# Nanobody design against a Streptomyces acyl carrier protein

Target, an acyl carrier protein from Streptomyces: MSTPAPKFQDRMLQLLAEQLDLDAEELRPEQTFRELGVDSLALVELVVAVENDLDLEFPAELDGVSRESTLGEACSALEALAVPGRTPAGPAGGEARVEG

Starting nanobody (VHH), numbered sequentially along the chain: EVQLVESGGGLVQAGGSLRLSCAASGFTVSDHLMTWYRQAPGKEREWVAAIDDDGILYYADSVKGRFTISRDNSKNTVYLQMNSLKPEDTAVYYCNVNIEPSPNTVGLYWGQGTQVTVSS

Predicted complex (target, then binder):
Amino acid sequence: MSTPAPKFQDRMLQLLAEQLDLDAEELRPEQTFRELGVDSLALVELVVAVENDLDLEFPAELDGVSRESTLGEACSALEALAVPGRTPAGPAGGEARVEG
Amino acid sequence: EVQLVESGGGLVQAGGSLRLSCAASGFTVSDHLMTWYRQAPGKEREWVAAIDDDGILYYADSVKGRFTISRDNSKNTVYLQMNSLKPEDTAVYYCNVNIEPSPNTVGLYWGQGTQVTVSS
């Protein structure tokens, strides 16, 4: 309860390890997503998981993030692209599209 | 320009069925990973189903056996057939495409969503 919050990289690597069913200690920042067998679906899932877990929003185009990125490079890019807490309120405290 | 437009949502009784459509423009749906996500009020967006460029289908455990993803390349459209609907399936459903607009950049594009409401 009183432990410091994990760094962005540590948390992203933990999420990825859980997704791949690996121990977090098996992941190193020098590895690429391609080397780890991360496909397009797995990469989408990771990005959404990071948004959810850290309460962040990312732009559509994730410059510096691809399957060829190292984990460290992608982590730095995502951290730089993230906008914490800036958009969740939206107009009038949230929107839902109403369908007939 | 990449555009995704979801449709087909509505109000349905539990046990009923709906088919959602995701009409795409600005890219060819069979060339990319296409994914359905959903977001219930007060909840986080969660993955539902996907179809990749090889035509391989993926489903979340919570919808497996009830939902079917498909595509019609002649209409550049992806579908989500939802059967045996439960109140827990109530959410806004979003279509997503993964495109690489330039080297070393992944792009994740979302539609505006379509509301599905399942009454008990």

All structures and effects of sequence changes described here are computational predictions, not measurements.

## 1. L108N

The L108N swap in CDR3 gives a far poorer predicted binder than the starting design. Leu108 rests against Val44 and Val47 on a target helix and forms a backbone hydrogen bond with target Ala60. With asparagine, the complex cannot be modelled reliably. A polar amide probably suits these valines badly, so leucine stays.

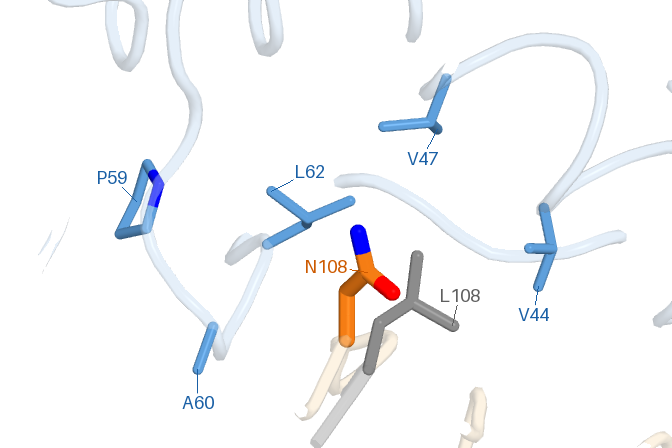
L108N near target Val44, Val47 and Ala60, with the old side chain gray, the new one orange and target residues blue. Throughout, dashed lines are the polar contacts of just the one model drawn; some don't hold up in repeat predictions, and the text doesn't count them.

## 2. N96D

N96D, at the base of CDR3, ranks far worse and is dropped. Asn96 only grazes target Val44, and the mutant has no dependable binding arrangement. So light a contact does not explain the loss, though a negative charge may be costly beside a nonpolar patch on an acidic target.

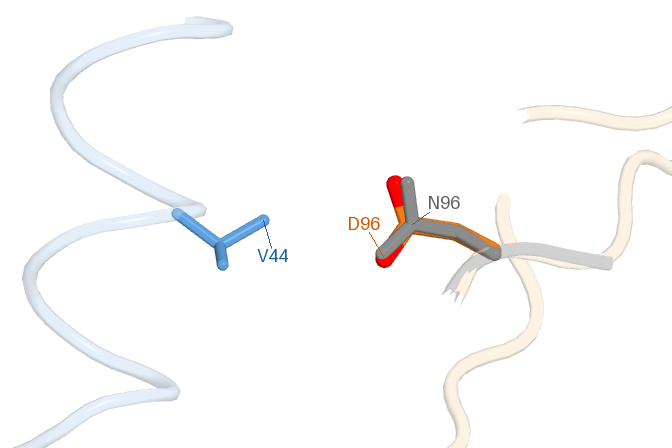
N96D beside target Val44.

## 3. G107A

With G107A in CDR3, predicted affinity increases greatly, and this mutant becomes the current lead. Gly107 hardly reaches target Ala60 and Glu61, whereas alanine sits against Glu61.

Nearby contacts shift too. The binder's Pro103 gains a backbone hydrogen bond to target Ser66, and its Leu108 meets target Leu62, while its Pro101 and Tyr109 lose their contacts with target Glu61. Replacing flexible glycine may steady the loop in a shape that fits the target.

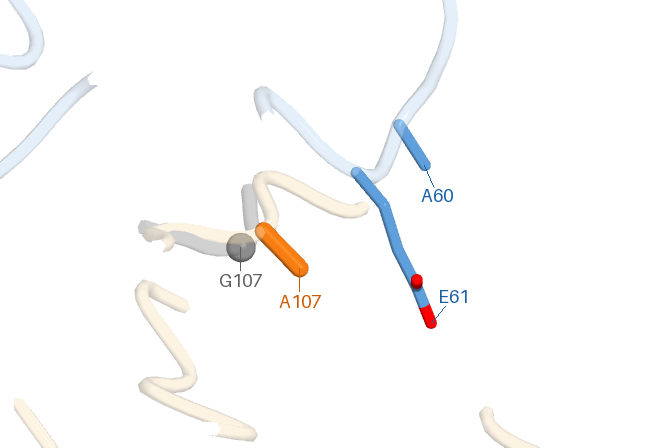
G107A beside target Ala60 and Glu61.

## 4. N98M

The CDR3 mutant N98M is predicted to bind more tightly and takes over as the current lead. Asn98 contacts Val44 on the target helix, and methionine keeps that contact while extending to Ser40. The longer side chain probably fills this space better.

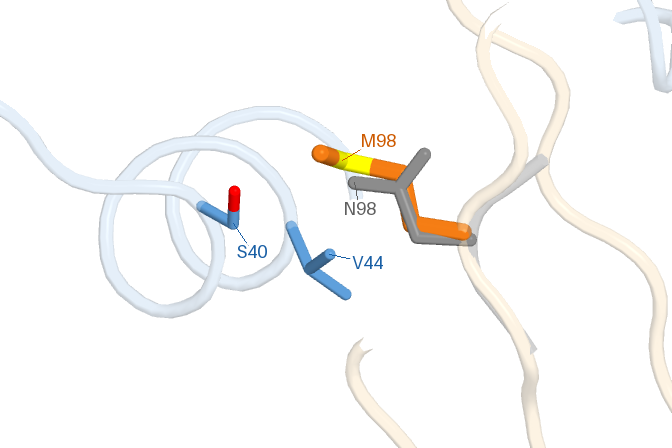
N98M with target Ser40 and Val44.

## 5. M98Q

Swapping the same position again, M98Q, leaves predicted affinity about the same. Glutamine gives up methionine's contact with target Val44, but lies against Ser40 and hydrogen-bonds to its backbone. Both residues are longer than asparagine, which suggests that reach matters more here than hydrophobicity. The current lead keeps Met98.

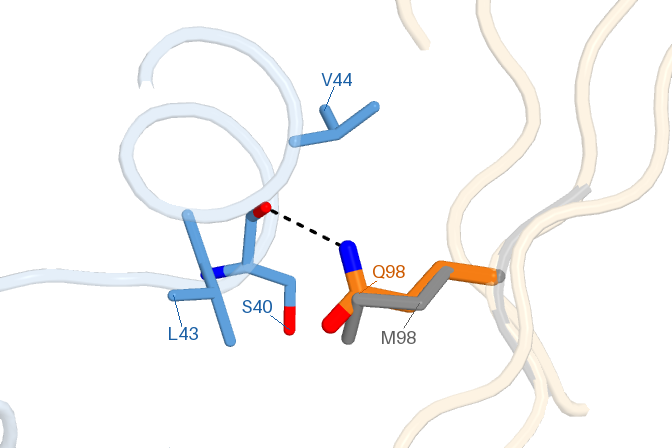
M98Q near target Ser40, Leu43 and Val44.

## 6. Y58K and V106I

Y58K in CDR2 and V106I in CDR3 together make a better predicted binder, and both are carried forward. Lys58 touches target Leu41, as tyrosine does, and adds a salt bridge to Asp39 in the adjacent target loop.

Ile106 keeps valine's contacts with target Leu43, Leu62, Val65 and Ser66, including backbone hydrogen bonds with Leu62 and Val65. Elsewhere, the salt bridge from binder Arg45 to target Glu51 disappears. The new charge pair or a fuller fit at 106 could account for the gain, but the paired swaps cannot be credited separately.

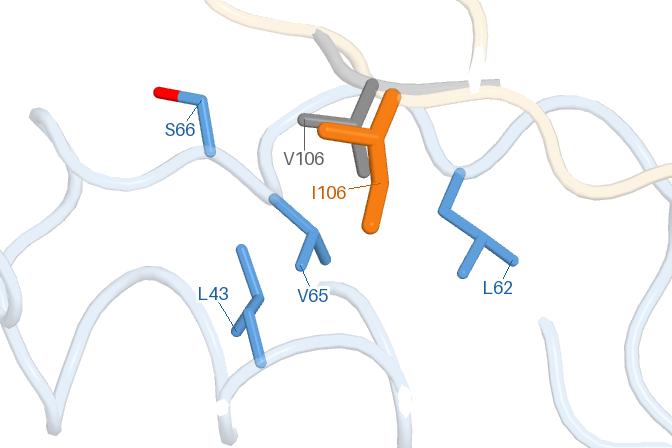
V106I among target Leu43, Leu62, Val65 and Ser66.

## 7. A50F

A50F in CDR2 is disfavored by the calculation, so alanine stays. Phenylalanine contacts target Leu41 just as alanine does, but the binder's Lys58 loses its hold on both Leu41 and Asp39. The ring probably crowds its neighbor out of position.

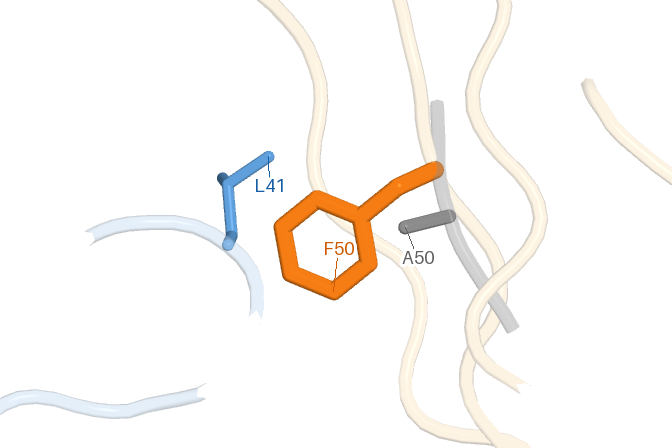
A50F beside target Leu41.

## 8. L108Q and Y109L

Predicted affinity decreases sharply with the CDR3 pair L108Q and Y109L, and neither is kept. Gln108 retains the backbone hydrogen bond to target Ala60 and the contact with Val44, but loses Val47. Tyr109 leans on target Ala60, whereas Leu109 finds no consistent partner. The result fits a need for a nonpolar residue at 108, although either swap could contribute.

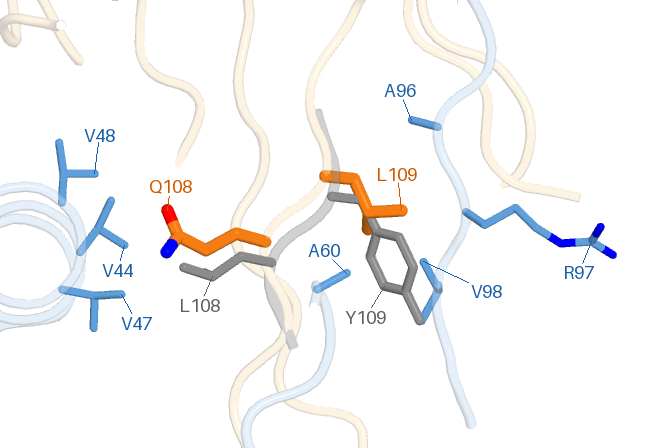
L108Q and Y109L, with target residues including Val44, Val47, Val48 and Ala60.

## 9. N104G

N104G in CDR3 ranks about level with the current lead, which keeps asparagine. Position 104 hydrogen-bonds to target Gly64 and Val65 from backbone to backbone, and glycine does this too. The bond from binder Pro103 to target Ser66 is lost at no clear cost.

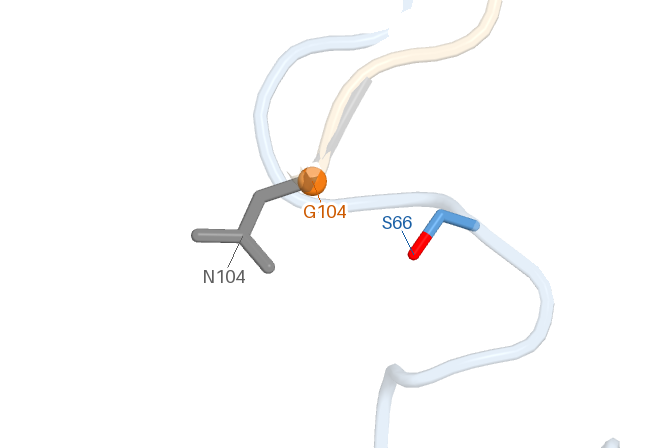
N104G near target Ser66.

## 10. A107M

The calculation shows no real preference for or against A107M in CDR3. Methionine lies against target Glu61 as alanine does, and its extra length finds no new partner. A small side chain appears sufficient, and Ala107 remains.

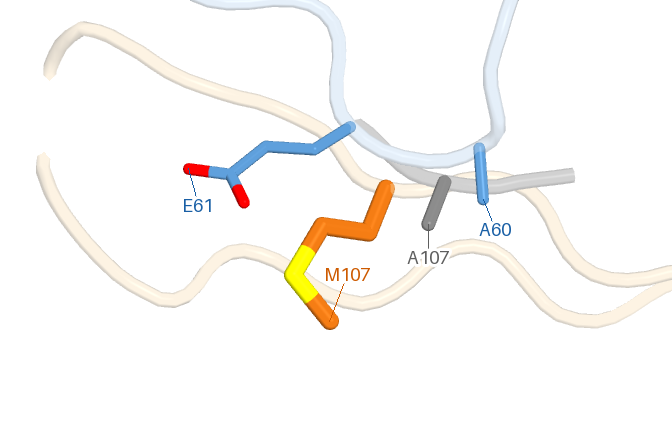
A107M beside target Ala60 and Glu61.

## 11. L33K

The CDR1 mutant L33K is predicted to bind much more weakly and is set aside. Leu33 covers target Ser40 and Leu41, but lysine keeps only Ser40. The likely cost is a lost hydrophobic contact and a charge placed next to Leu41. The target's overall acidity evidently does not make lysine useful everywhere.

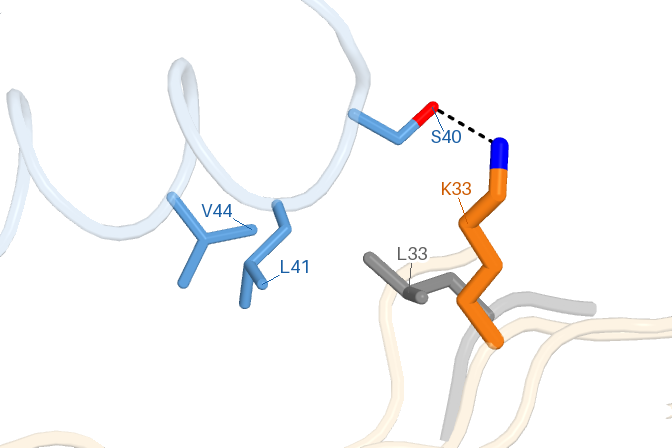
L33K near target Ser40, Leu41 and Val44.

## 12. P103F

With P103F in CDR3, predicted affinity is essentially unchanged. Proline's backbone hydrogen bond to target Ser66 goes, and phenylalanine merely brushes target Glu68. Meanwhile, binder Asn104 settles against target Gly64 and hydrogen-bonds to Ser66 and Ser69, which may compensate. The current lead keeps proline.

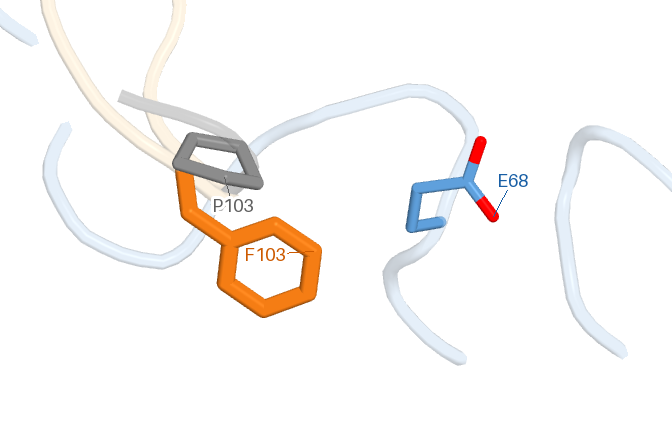
P103F near target Glu68.

## 13. T105V and A107S

The CDR3 double mutant T105V and A107S ranks about the same as the current lead and is not adopted. Thr105 contacts Leu62 and Asp63 on the target strand and hydrogen-bonds to Asp63. Valine has no hydroxyl and loses that bond, resting on Glu61 and Asp63 instead.

Ser107 makes only faint contact with target Ala60 and Glu61. Unless the swaps offset each other, neither the threonine's hydrogen bond nor close packing at 107 is essential.

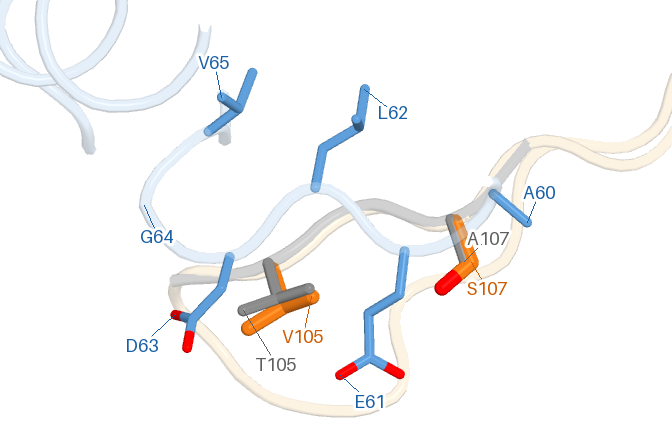
T105V and A107S along target residues Ala60 to Val65.

## 14. I106S

I106S in CDR3 yields a poorer predicted binder, and isoleucine stays. Serine preserves the backbone pairing with target Leu62 and Val65 and adds a hydrogen bond to the Val65 backbone. However, it loses isoleucine's packing against Leu43, Leu62, Val65 and Ser66. The added bond apparently cannot make up for leaving this mostly nonpolar pocket underfilled.

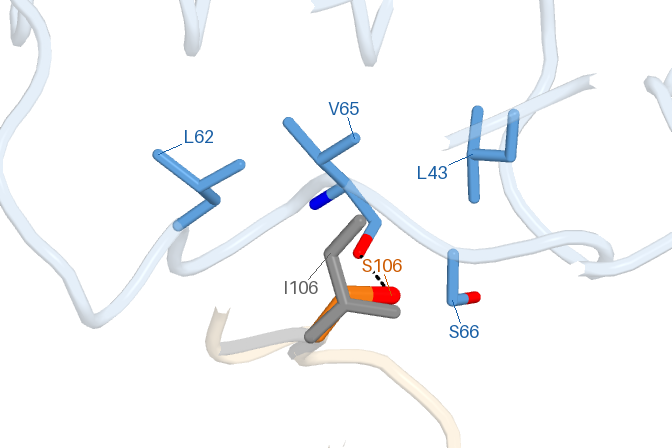
I106S among target Leu43, Leu62, Val65 and Ser66.

## 15. N104I

N104I in CDR3 makes little difference to predicted binding, so Asn104 remains. The backbone hydrogen bonds with target Gly64 and Val65 persist. Asparagine, glycine and isoleucine all rank alike, suggesting that this position works mainly through its backbone.

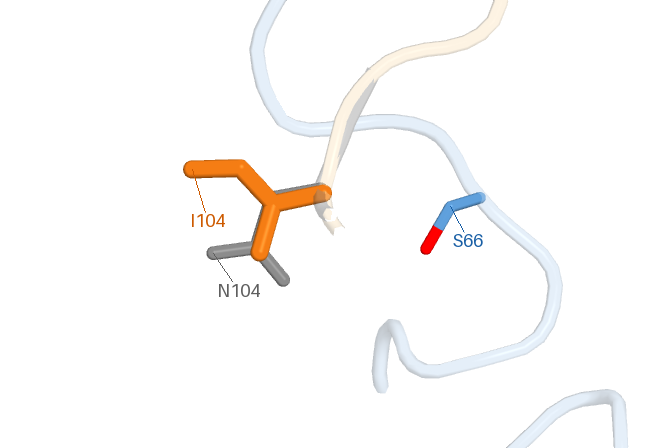
N104I near target Ser66.

## 16. I106N

The CDR3 swap I106N ranks worse than the current lead and is discarded. Like serine, asparagine keeps the backbone pairing and adds a hydrogen bond to the backbone of target Val65, yet loses the pocket contacts. Since it is nearer to isoleucine in size, polarity is probably part of the problem.

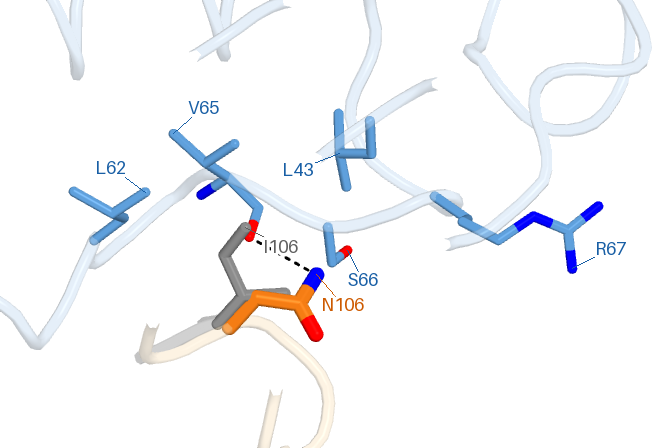
I106N with target Leu43, Leu62, Val65, Ser66 and Arg67.

## 17. I106W

For I106W in CDR3, predicted affinity decreases steeply, and Ile106 is retained. Tryptophan keeps the backbone pairing and touches target Leu43, Ser66 and Arg67, but no longer packs against Leu62 or Val65. Binder Pro103 also loses its bond to target Ser66. The ring is probably too large for the pocket, so hydrophobicity alone seems insufficient.

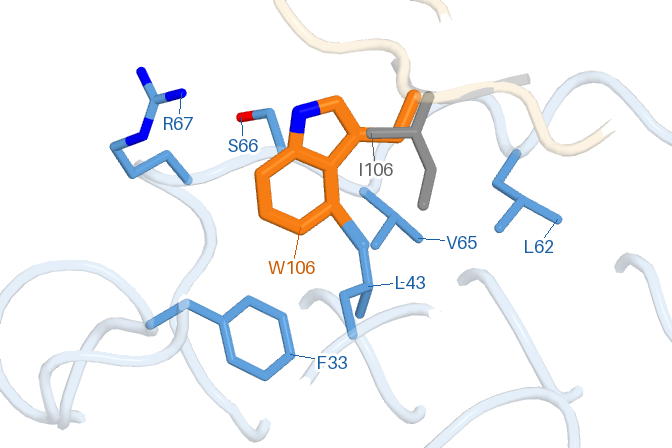
I106W with target Phe33, Leu43, Leu62, Val65, Ser66 and Arg67.

## 18. L108S

L108S in CDR3 is strongly disfavored by the calculation, and leucine stays. The backbone hydrogen bond with target Ala60 survives, but the contacts with Val44 and Val47 vanish. Together with the asparagine mutant, this points to leucine's hydrophobic side chain as a main anchor.

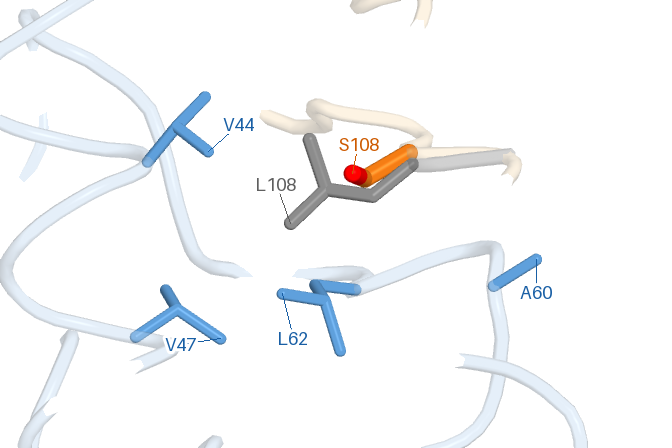
L108S near target Val44, Val47, Ala60 and Leu62.

## What the predictions favor against this target

The best design carries Y58K, N98M, V106I and G107A. It is a far better predicted binder than the start, and its interface is modelled with confidence.

Final sequence: EVQLVESGGGLVQAGGSLRLSCAASGFTVSDHLMTWYRQAPGKEREWVAAIDDDGILKYADSVKGRFTISRDNSKNTVYLQMNSLKPEDTAVYYCNVMIEPSPNTIALYWGQGTQVTVSS

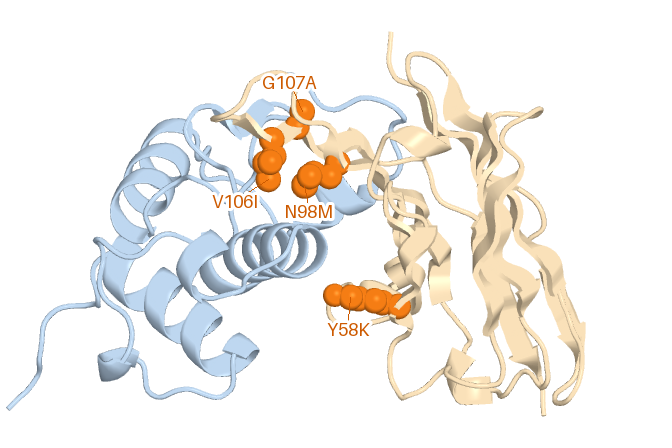
The final complex, with the target pale blue, the binder pale orange and side chains that differ from the start as orange spheres.

The predictions favor nonpolar cover for the target's helical face. Binder Leu33 sits on target Leu41, and Leu108 on Val44 and Val47. Binder position 98 does best with a long side chain, methionine or glutamine, that reaches target Ser40. The framework residues Tyr37, Glu44, Trp47 and Trp110 also contact this face, but are untested.

CDR3 pairs its backbone with the target from Ala60 to Val65. Here the calculation favors a medium, branched aliphatic residue at binder position 106, filling the pocket formed by target Leu43, Leu62 and Val65. It also prefers alanine to glycine at 107, with no further gain from methionine. Positions 103 and 104 tolerate very different side chains, and 105 may be flexible too. Lys58 supplies a salt bridge to target Asp39, though its benefit is seen only together with V106I.

The predicted changes to avoid are polar side chains at binder positions 106 and 108, lysine at 33, aspartate at 96, and bulky rings at 50 and 106.